User: The target is the RCK C-terminal domain-containing protein from Pedobacter.

Target sequence: MEKQLAKYGVPAEGIVTKLYIQRNRNSQTPYAIFTYKLNNKIWMQEVINTNSSLQVGDTLMLLCAKTDPEIFKIE

Starting nanobody, numbered sequentially like the target: QVQLVESGGGLVQPGGSLRLSCAASGFTISSFIMGWYRQAPGKQRELVARFFRNGDAFYADSVKGRFTISGDNAKNTVYLQMNSLKPEDTAVYYCNARPIVALGGSSDERYWGQGTQVTVSS

Predicted starting complex, target first:
């Protein structure tokens, strides 16, 4: 698949709205849910919250594909 | 190898219900962000529902309150329960998977099923 972020990436600001920890058999993994606005819609995504570094209300600088805002990168 | 196989599509009358299934192989759905898209003839493919690992979901406005996405990690399967179906819901429905990304990462790699046809007509 052709890389869409390089061709169609636009900046967006994500806001962390929720944190949680998922327990699997032998591990606990922290996650963050964030939202952003693009193309007159609100989008919601989930990422690994590495080292539990994010807090609710934190902002994230994103690069999102304008053609499909579900494709993103956290800068 | 990664595979997604959709099933459960068909012809249904307006107001009816269908349940779509997406059986995944080659990966564990708990390690991916799973979702459903649809594409009607002559239209762009659009997100229908996205399933998060804590059980929360994100829905397109056009289906909110009528469709429910869920997952069964033991069966490695994702479902889309579609209630109160309308002719406007007629489309090919695709299961979608992408890797969960970490901070500083990116995700423009996605995996798709072959799709299942849903037709809502009287």
């Amino acid at each position: 698949m052709e890389k869409q972020l390089a061709k169609y990436g636009v900046p967006a600001e994500g806001i962390v709205t929720k944190l949680y920890i998922q327990r699997n058999r032998n591990s606990q993994t922290p996650y963050a849910i964030f939202t952003y606005k693009l193309n007159n819609k609100i989008w919601m995504q989930e990422v690994i919250n590495t080292n539990s570094s994010l807090q609710v209300g934190d902002t994230l600088m994103l690069l999102c594909a304008k053609t499909d805002p579900e494709i993103f990168k956290i800068e | 190898q990664v595979q997604l196989v959709e099933s459960g599509g068909g012809l249904v009358q307006p107001g009816g219900s269908l349940r779509l299934s997406c059986a995944a192989s080659g990966f564990t759905i708990s390690s991916f962000i799973m979702g459903w898209y649809r594409q009607a003839p002559g239209k762009q493919r659009e997100l229908v529902a996205r399933f998060f690992r804590n059980g929360d979901a994100f829905y397109a406005d056009s289906v909110k309150g009528r469709f429910t996405i869920s997952g069964d990690n033991a069966k490695n399967t994702v479902y889309l329960q579609m209630n109160s179906l309308k002719p406007e819901d007629t489309a090919v429905y695709y299961c979608n998977a992408r890797p969960i990304v970490a901070l500083g990462g990116s995700s423009d790699e996605r995996y798709w099923g072959q799709g299942t046809q849903v037709t809502v007509s009287s």

Model: Every structure and effect here comes from computer prediction, with nothing measured in a lab.

User: What happens with arginine 110 to methionine, in the binder's CDR3?

Model: Predicted binding is about the same. Arg110 forms a salt bridge with the target's Asp68 and touches Ile71, whereas methionine rests against Glu70. The bridge appears dispensable, and the starting design remains the running best.

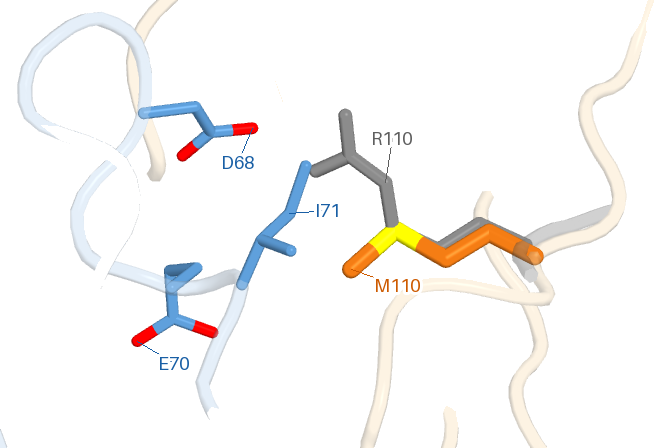
Arginine 110 to methionine near target Asp68, Glu70 and Ile71, with the old side chain gray, the new orange and the target blue. In every panel, a dashed line is a polar contact in that particular model; the text follows the consensus of the predictions, so the two can differ.

User: And isoleucine 33 to phenylalanine, phenylalanine 52 to tyrosine and arginine 98 to tyrosine, one in each CDR?

Model: This mutant is predicted to bind worse. The original residues cover the target's Met44 to Glu46, and Arg98 also pairs with Glu70. The mutant cannot be placed reliably, so the cause is unclear.

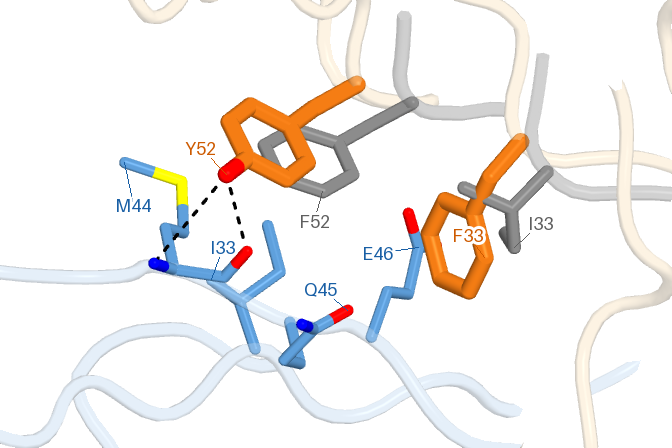
The substitutions at binder positions 33 and 52, with target Ile33, Met44, Gln45 and Glu46.

User: What about asparagine 54 to phenylalanine, in CDR2?

Model: Expected affinity is essentially unchanged, and the substitution is not kept. Both residues lie against the target's Tyr20, though phenylalanine loses a backbone hydrogen bond there. The larger ring brings no evident advantage.

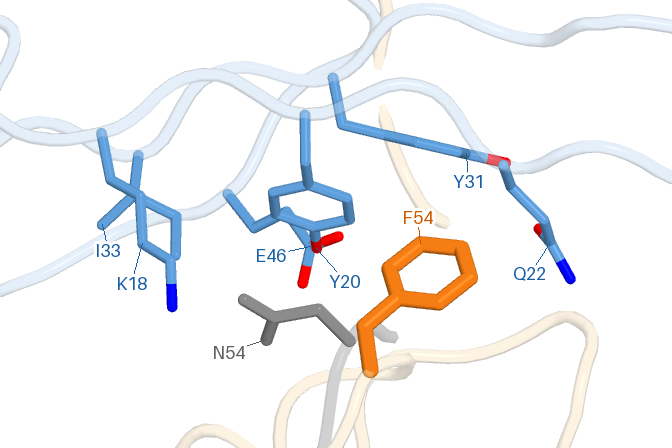
Asparagine 54 to phenylalanine, with target Lys18, Tyr20 and Gln22.

User: Suppose CDR2 takes phenylalanine 52 to alanine, aspartate 56 to glutamate and phenylalanine 58 to leucine.

Model: The combination is predicted to impair binding. Both original rings touch the target's Met44, and Asp56 pairs with its Lys18. Losing nonpolar surface may hurt, but the mutant's placement is too uncertain to say.

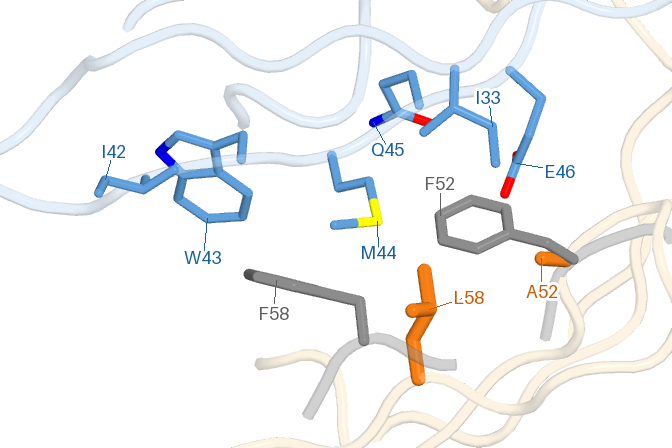
The substitutions at binder positions 52 and 58, with target Ile42 through Glu46.

User: How does serine 107 to arginine, in CDR3, fare?

Model: Predicted binding is far weaker. Ser107 makes a backbone hydrogen bond with the target's Phe72, on a strand. No dependable complex emerges with arginine, perhaps because a long side chain cannot fit where the backbones meet.

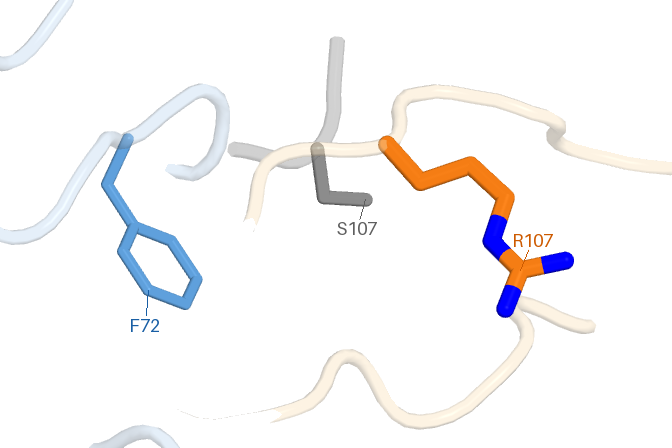
Serine 107 to arginine beside target Phe72.

User: And valine 101 to proline, in the same loop?

Model: It is predicted to bind better and becomes the running best. Proline keeps valine's backbone hydrogen bond to the target's Ile48 and its contact with Phe72, while the binder's Leu103 takes over touching Val47. The ring may hold CDR3 in a shape that suits these strands.

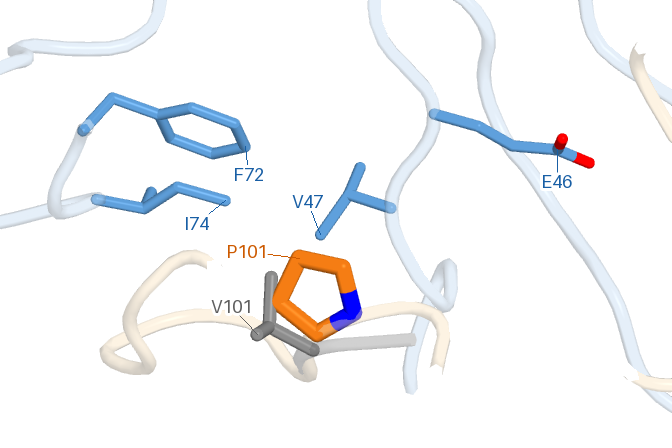
Valine 101 to proline, with target Val47, Phe72 and Ile74.

User: What of asparagine 54 to isoleucine with serine 107 to glycine?

Model: The pair underperforms in silico. Ile54 touches the target's Lys18 as well as Tyr20. Gly107 keeps the backbone pairing with target Phe72 but lacks the hydroxyl that, in the running best, also bonds to that backbone. This loss is a plausible cause, though it isn't isolated.

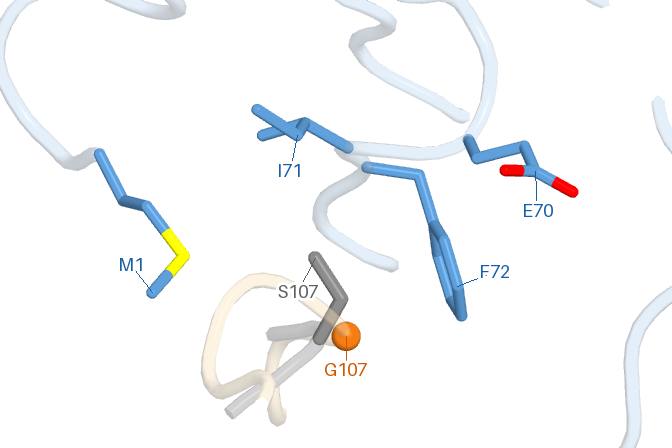
Serine 107 to glycine, with target Glu70, Ile71 and Phe72.

User: What if CDR3 takes leucine 103 to isoleucine, glycine 105 to phenylalanine and serine 106 to tyrosine?

Model: Together they are expected to reduce affinity. Position 103 shifts from the target's Val47 to Ile74, and Tyr106 reaches beyond Lys73 to Glu2 and Leu5. Phe105 only grazes the target, losing glycine's backbone bond to Ile74. The added bulk may displace the loop.

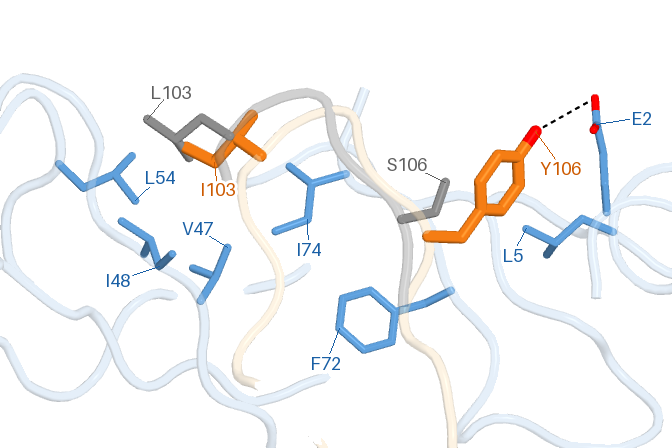
The substitutions at binder positions 103 and 106, with target Glu2, Leu5, Val47 and Ile74.

User: How about isoleucine 33 to arginine, in CDR1?

Model: Predicted binding is weaker. Isoleucine only skims the target's Glu46. Arginine touches it without forming a salt bridge and hydrogen bonds to Gln45, which the binder's Arg98 releases. The neighboring arginines may compete for one partner.

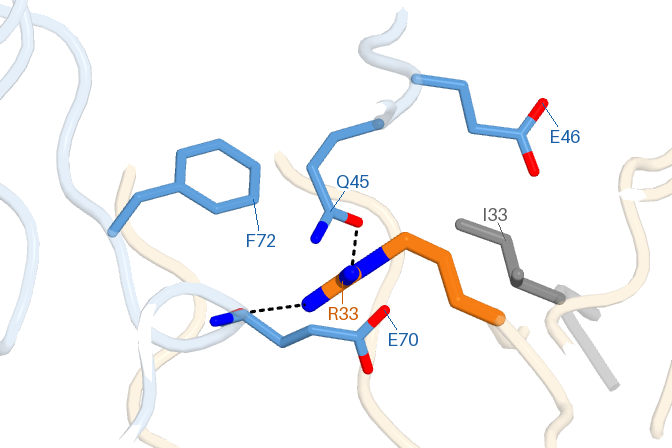
Isoleucine 33 to arginine, with target Gln45, Glu46 and Glu70.

User: And arginine 98 to glutamine, in CDR3?

Model: The mutant performs about equally in silico, so the running best stands. Glutamine keeps the hydrogen bond to the target's Glu70 backbone but loses the one to Gln45. The binder's Arg110 now pairs with Glu70, which may compensate.

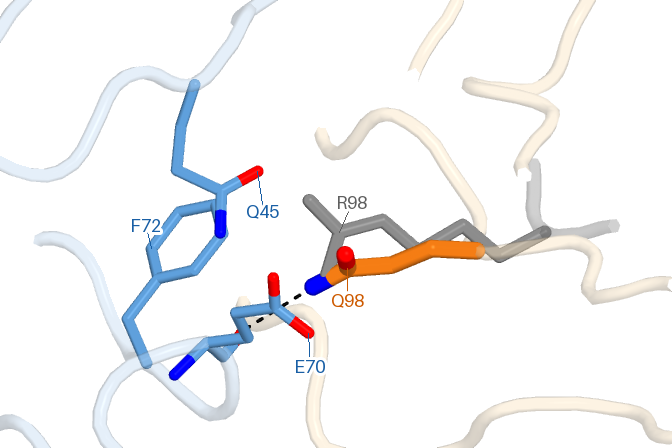
Arginine 98 to glutamine, with target Gln45, Glu70 and Phe72.

User: What does serine 107 to threonine do?

Model: It is predicted to impair binding. Threonine retains serine's bonds to the target's Phe72 and adds one to the Glu70 backbone, so the contacts don't explain the decline. Its extra methyl group may be awkward in a tight space.

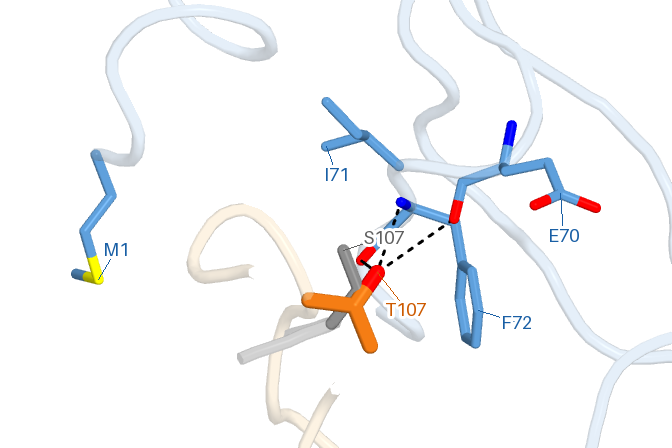
Serine 107 to threonine, with target Glu70, Ile71 and Phe72.

User: And next door, serine 106 to alanine?

Model: This mutant is predicted to bind worse. Both residues touch the target's Lys73, leaving no visible explanation. A polar group may suit that charged neighbor better.

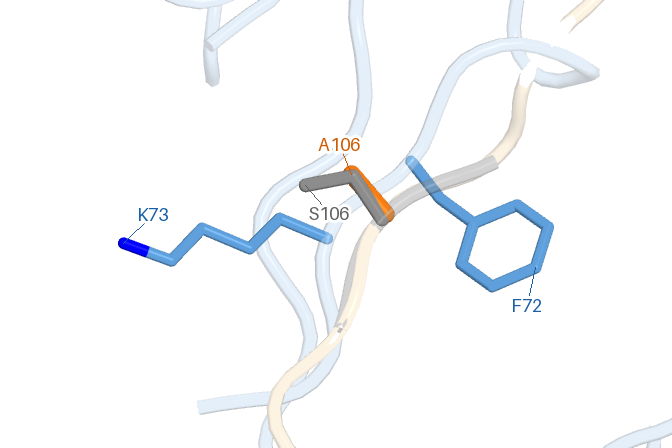
Serine 106 to alanine, with target Phe72 and Lys73.

User: What about phenylalanine 52 to valine, arginine 53 to isoleucine and serine 106 to asparagine?

Model: The trio outperforms in silico and becomes the running best. In CDR2, Val52 keeps the target's Met44 and trades Gln45 and Glu46 for its Ile33. Ile53 gives up arginine's hydrogen bond to target Tyr31 but nestles among Tyr20, Tyr31, Ile33 and Glu46, bonding through the backbone to the last. Asn106 still touches Lys73, and the binder's Arg50 switches its salt bridge from Glu70 to Glu46. A better nonpolar fit may help, though the three changed together.

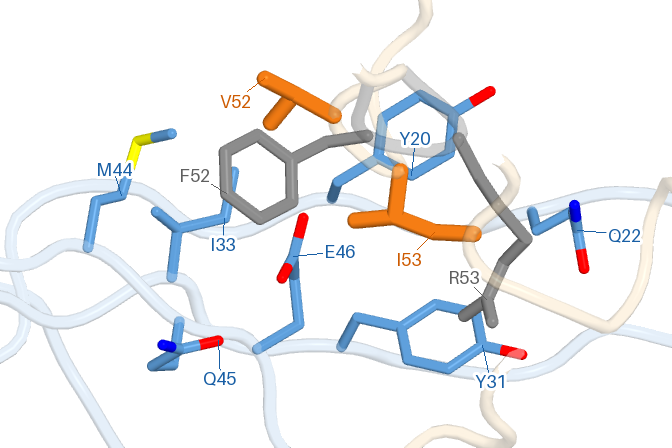
The substitutions at binder positions 52 and 53, with target Tyr20, Tyr31, Ile33, Met44 and Glu46.

User: Then what happens with isoleucine 53 to lysine?

Model: It is expected to reduce affinity sharply. Lysine gains a hydrogen bond to the target's Gln22 but loses contact with its Ile33, and the binder's Arg50 swings back to Glu70. This patch seems to prefer a compact hydrophobic residue to a long, charged one.

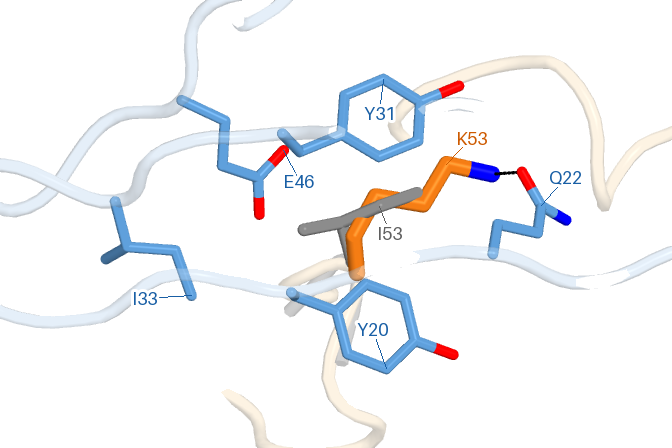
Isoleucine 53 to lysine, with target Tyr20, Gln22, Tyr31, Ile33 and Glu46.

User: And aspartate 108 to glutamate, in CDR3?

Model: It is predicted to improve binding, giving a new running best. Aspartate sits near the target's Glu2, a like charge. Glutamate instead lies along Lys3, Leu5 and Ile71 and hydrogen bonds to the Gln4 backbone. The extra length probably lets it escape repulsion and reach a partner.

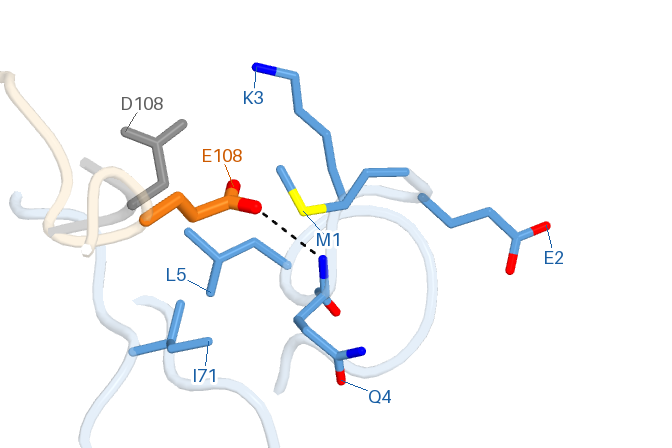
Aspartate 108 to glutamate, with target Glu2 through Leu5 and Ile71.

User: What about returning position 53 to its original residue, isoleucine 53 to arginine?

Model: Predicted binding is much weaker. Like lysine, arginine bonds to the target's Gln22 and abandons its Ile33, while the binder's Arg50 loses its bridge to Glu46. This single reversal supports isoleucine's importance in the current design.

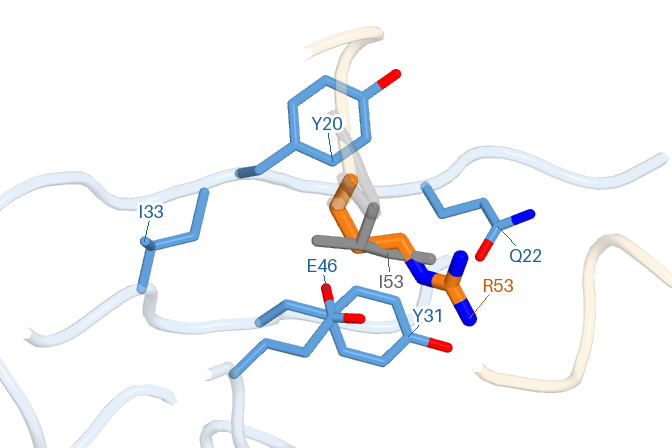
Isoleucine 53 to arginine, with target Tyr20, Gln22, Tyr31, Ile33 and Glu46.

User: How do isoleucine 100 to valine and glycine 104 to aspartate fare in CDR3?

Model: They are expected to enhance affinity, and this mutant becomes the running best. Val100 keeps the target's Tyr31, Glu46 and Val47 and adds Ile48, while the binder's Leu103 gains Thr50. Gly104 only brushes the target, and Asp104 has no lasting contact. The loop may settle more snugly, but either substitution could be responsible.

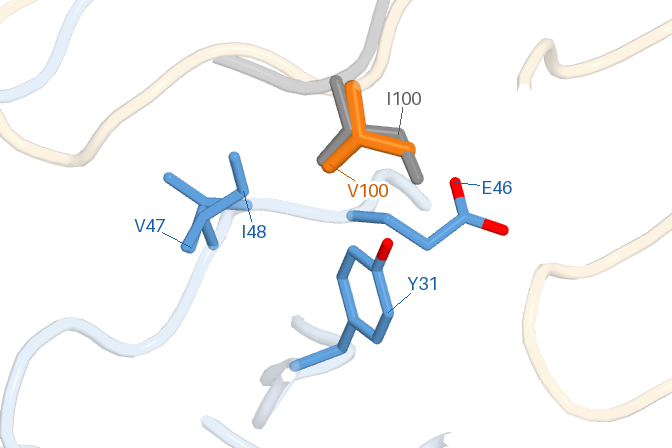
Isoleucine 100 to valine, with target Tyr31, Glu46, Val47 and Ile48.

User: And serine 30 to tyrosine, isoleucine 53 to phenylalanine and leucine 103 to proline?

Model: This mutant is predicted to bind far worse. In CDR1, Tyr30 turns a faint contact with the target's Gln22 into a backbone bond and reaches Asn24. Phe53 also bonds to Gln22 but loses all of isoleucine's packing, and Pro103 exchanges target Leu54 for Ile48. The loss at 53 is a likely contributor, though it isn't isolated.

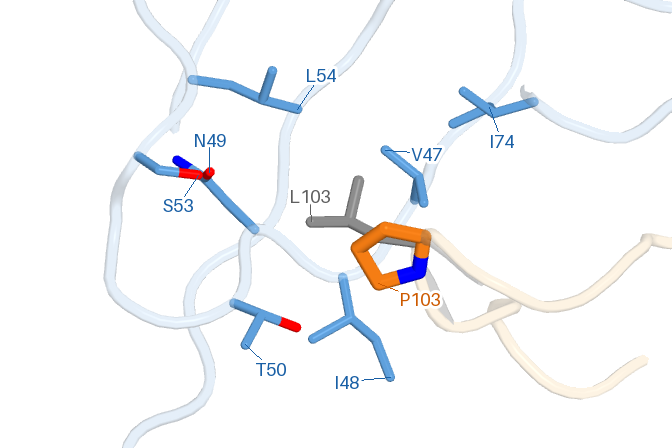
Leucine 103 to proline, with target Val47, Ile48, Thr50 and Leu54.

User: Which design is best overall?

Model: The mutant carrying Val52, Ile53, Val100, Pro101, Asp104, Asn106 and Glu108. It is predicted to bind far better than the starting design, with a confidently modelled interface.

Final sequence: QVQLVESGGGLVQPGGSLRLSCAASGFTISSFIMGWYRQAPGKQRELVARFVINGDAFYADSVKGRFTISGDNAKNTVYLQMNSLKPEDTAVYYCNARPVPALDGNSEERYWGQGTQVTVSS

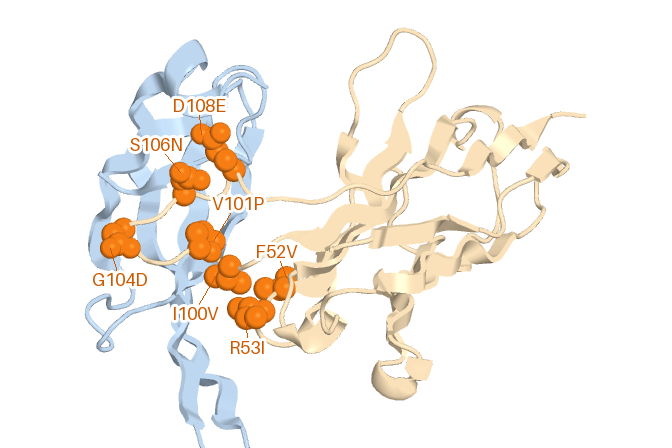
The final complex, with the target pale blue, the binder pale orange and the side chains that differ from the start as orange spheres.

User: What does this target want from a binder?

Model: The predictions favor a compact hydrophobic residue at binder position 53, with isoleucine filling the patch formed by the target's Tyr20, Tyr31, Ile33 and Glu46. In CDR3, they favor nonpolar Val100, Pro101 and Leu103 along the target's Val47 and Ile48, with proline's backbone bonded to Ile48. Position 107 does best as serine, paired with target Phe72, position 106 as a small polar residue, and position 108 as glutamate reaching the target's N-terminal helix.

Binder positions 54, 98 and 110 tolerate some change. The predictions disfavor long, positive side chains at 33, 53 and 107, alanine at 106 and even threonine at 107, and they suggest caution with bulky rings at 53, 105 and 106.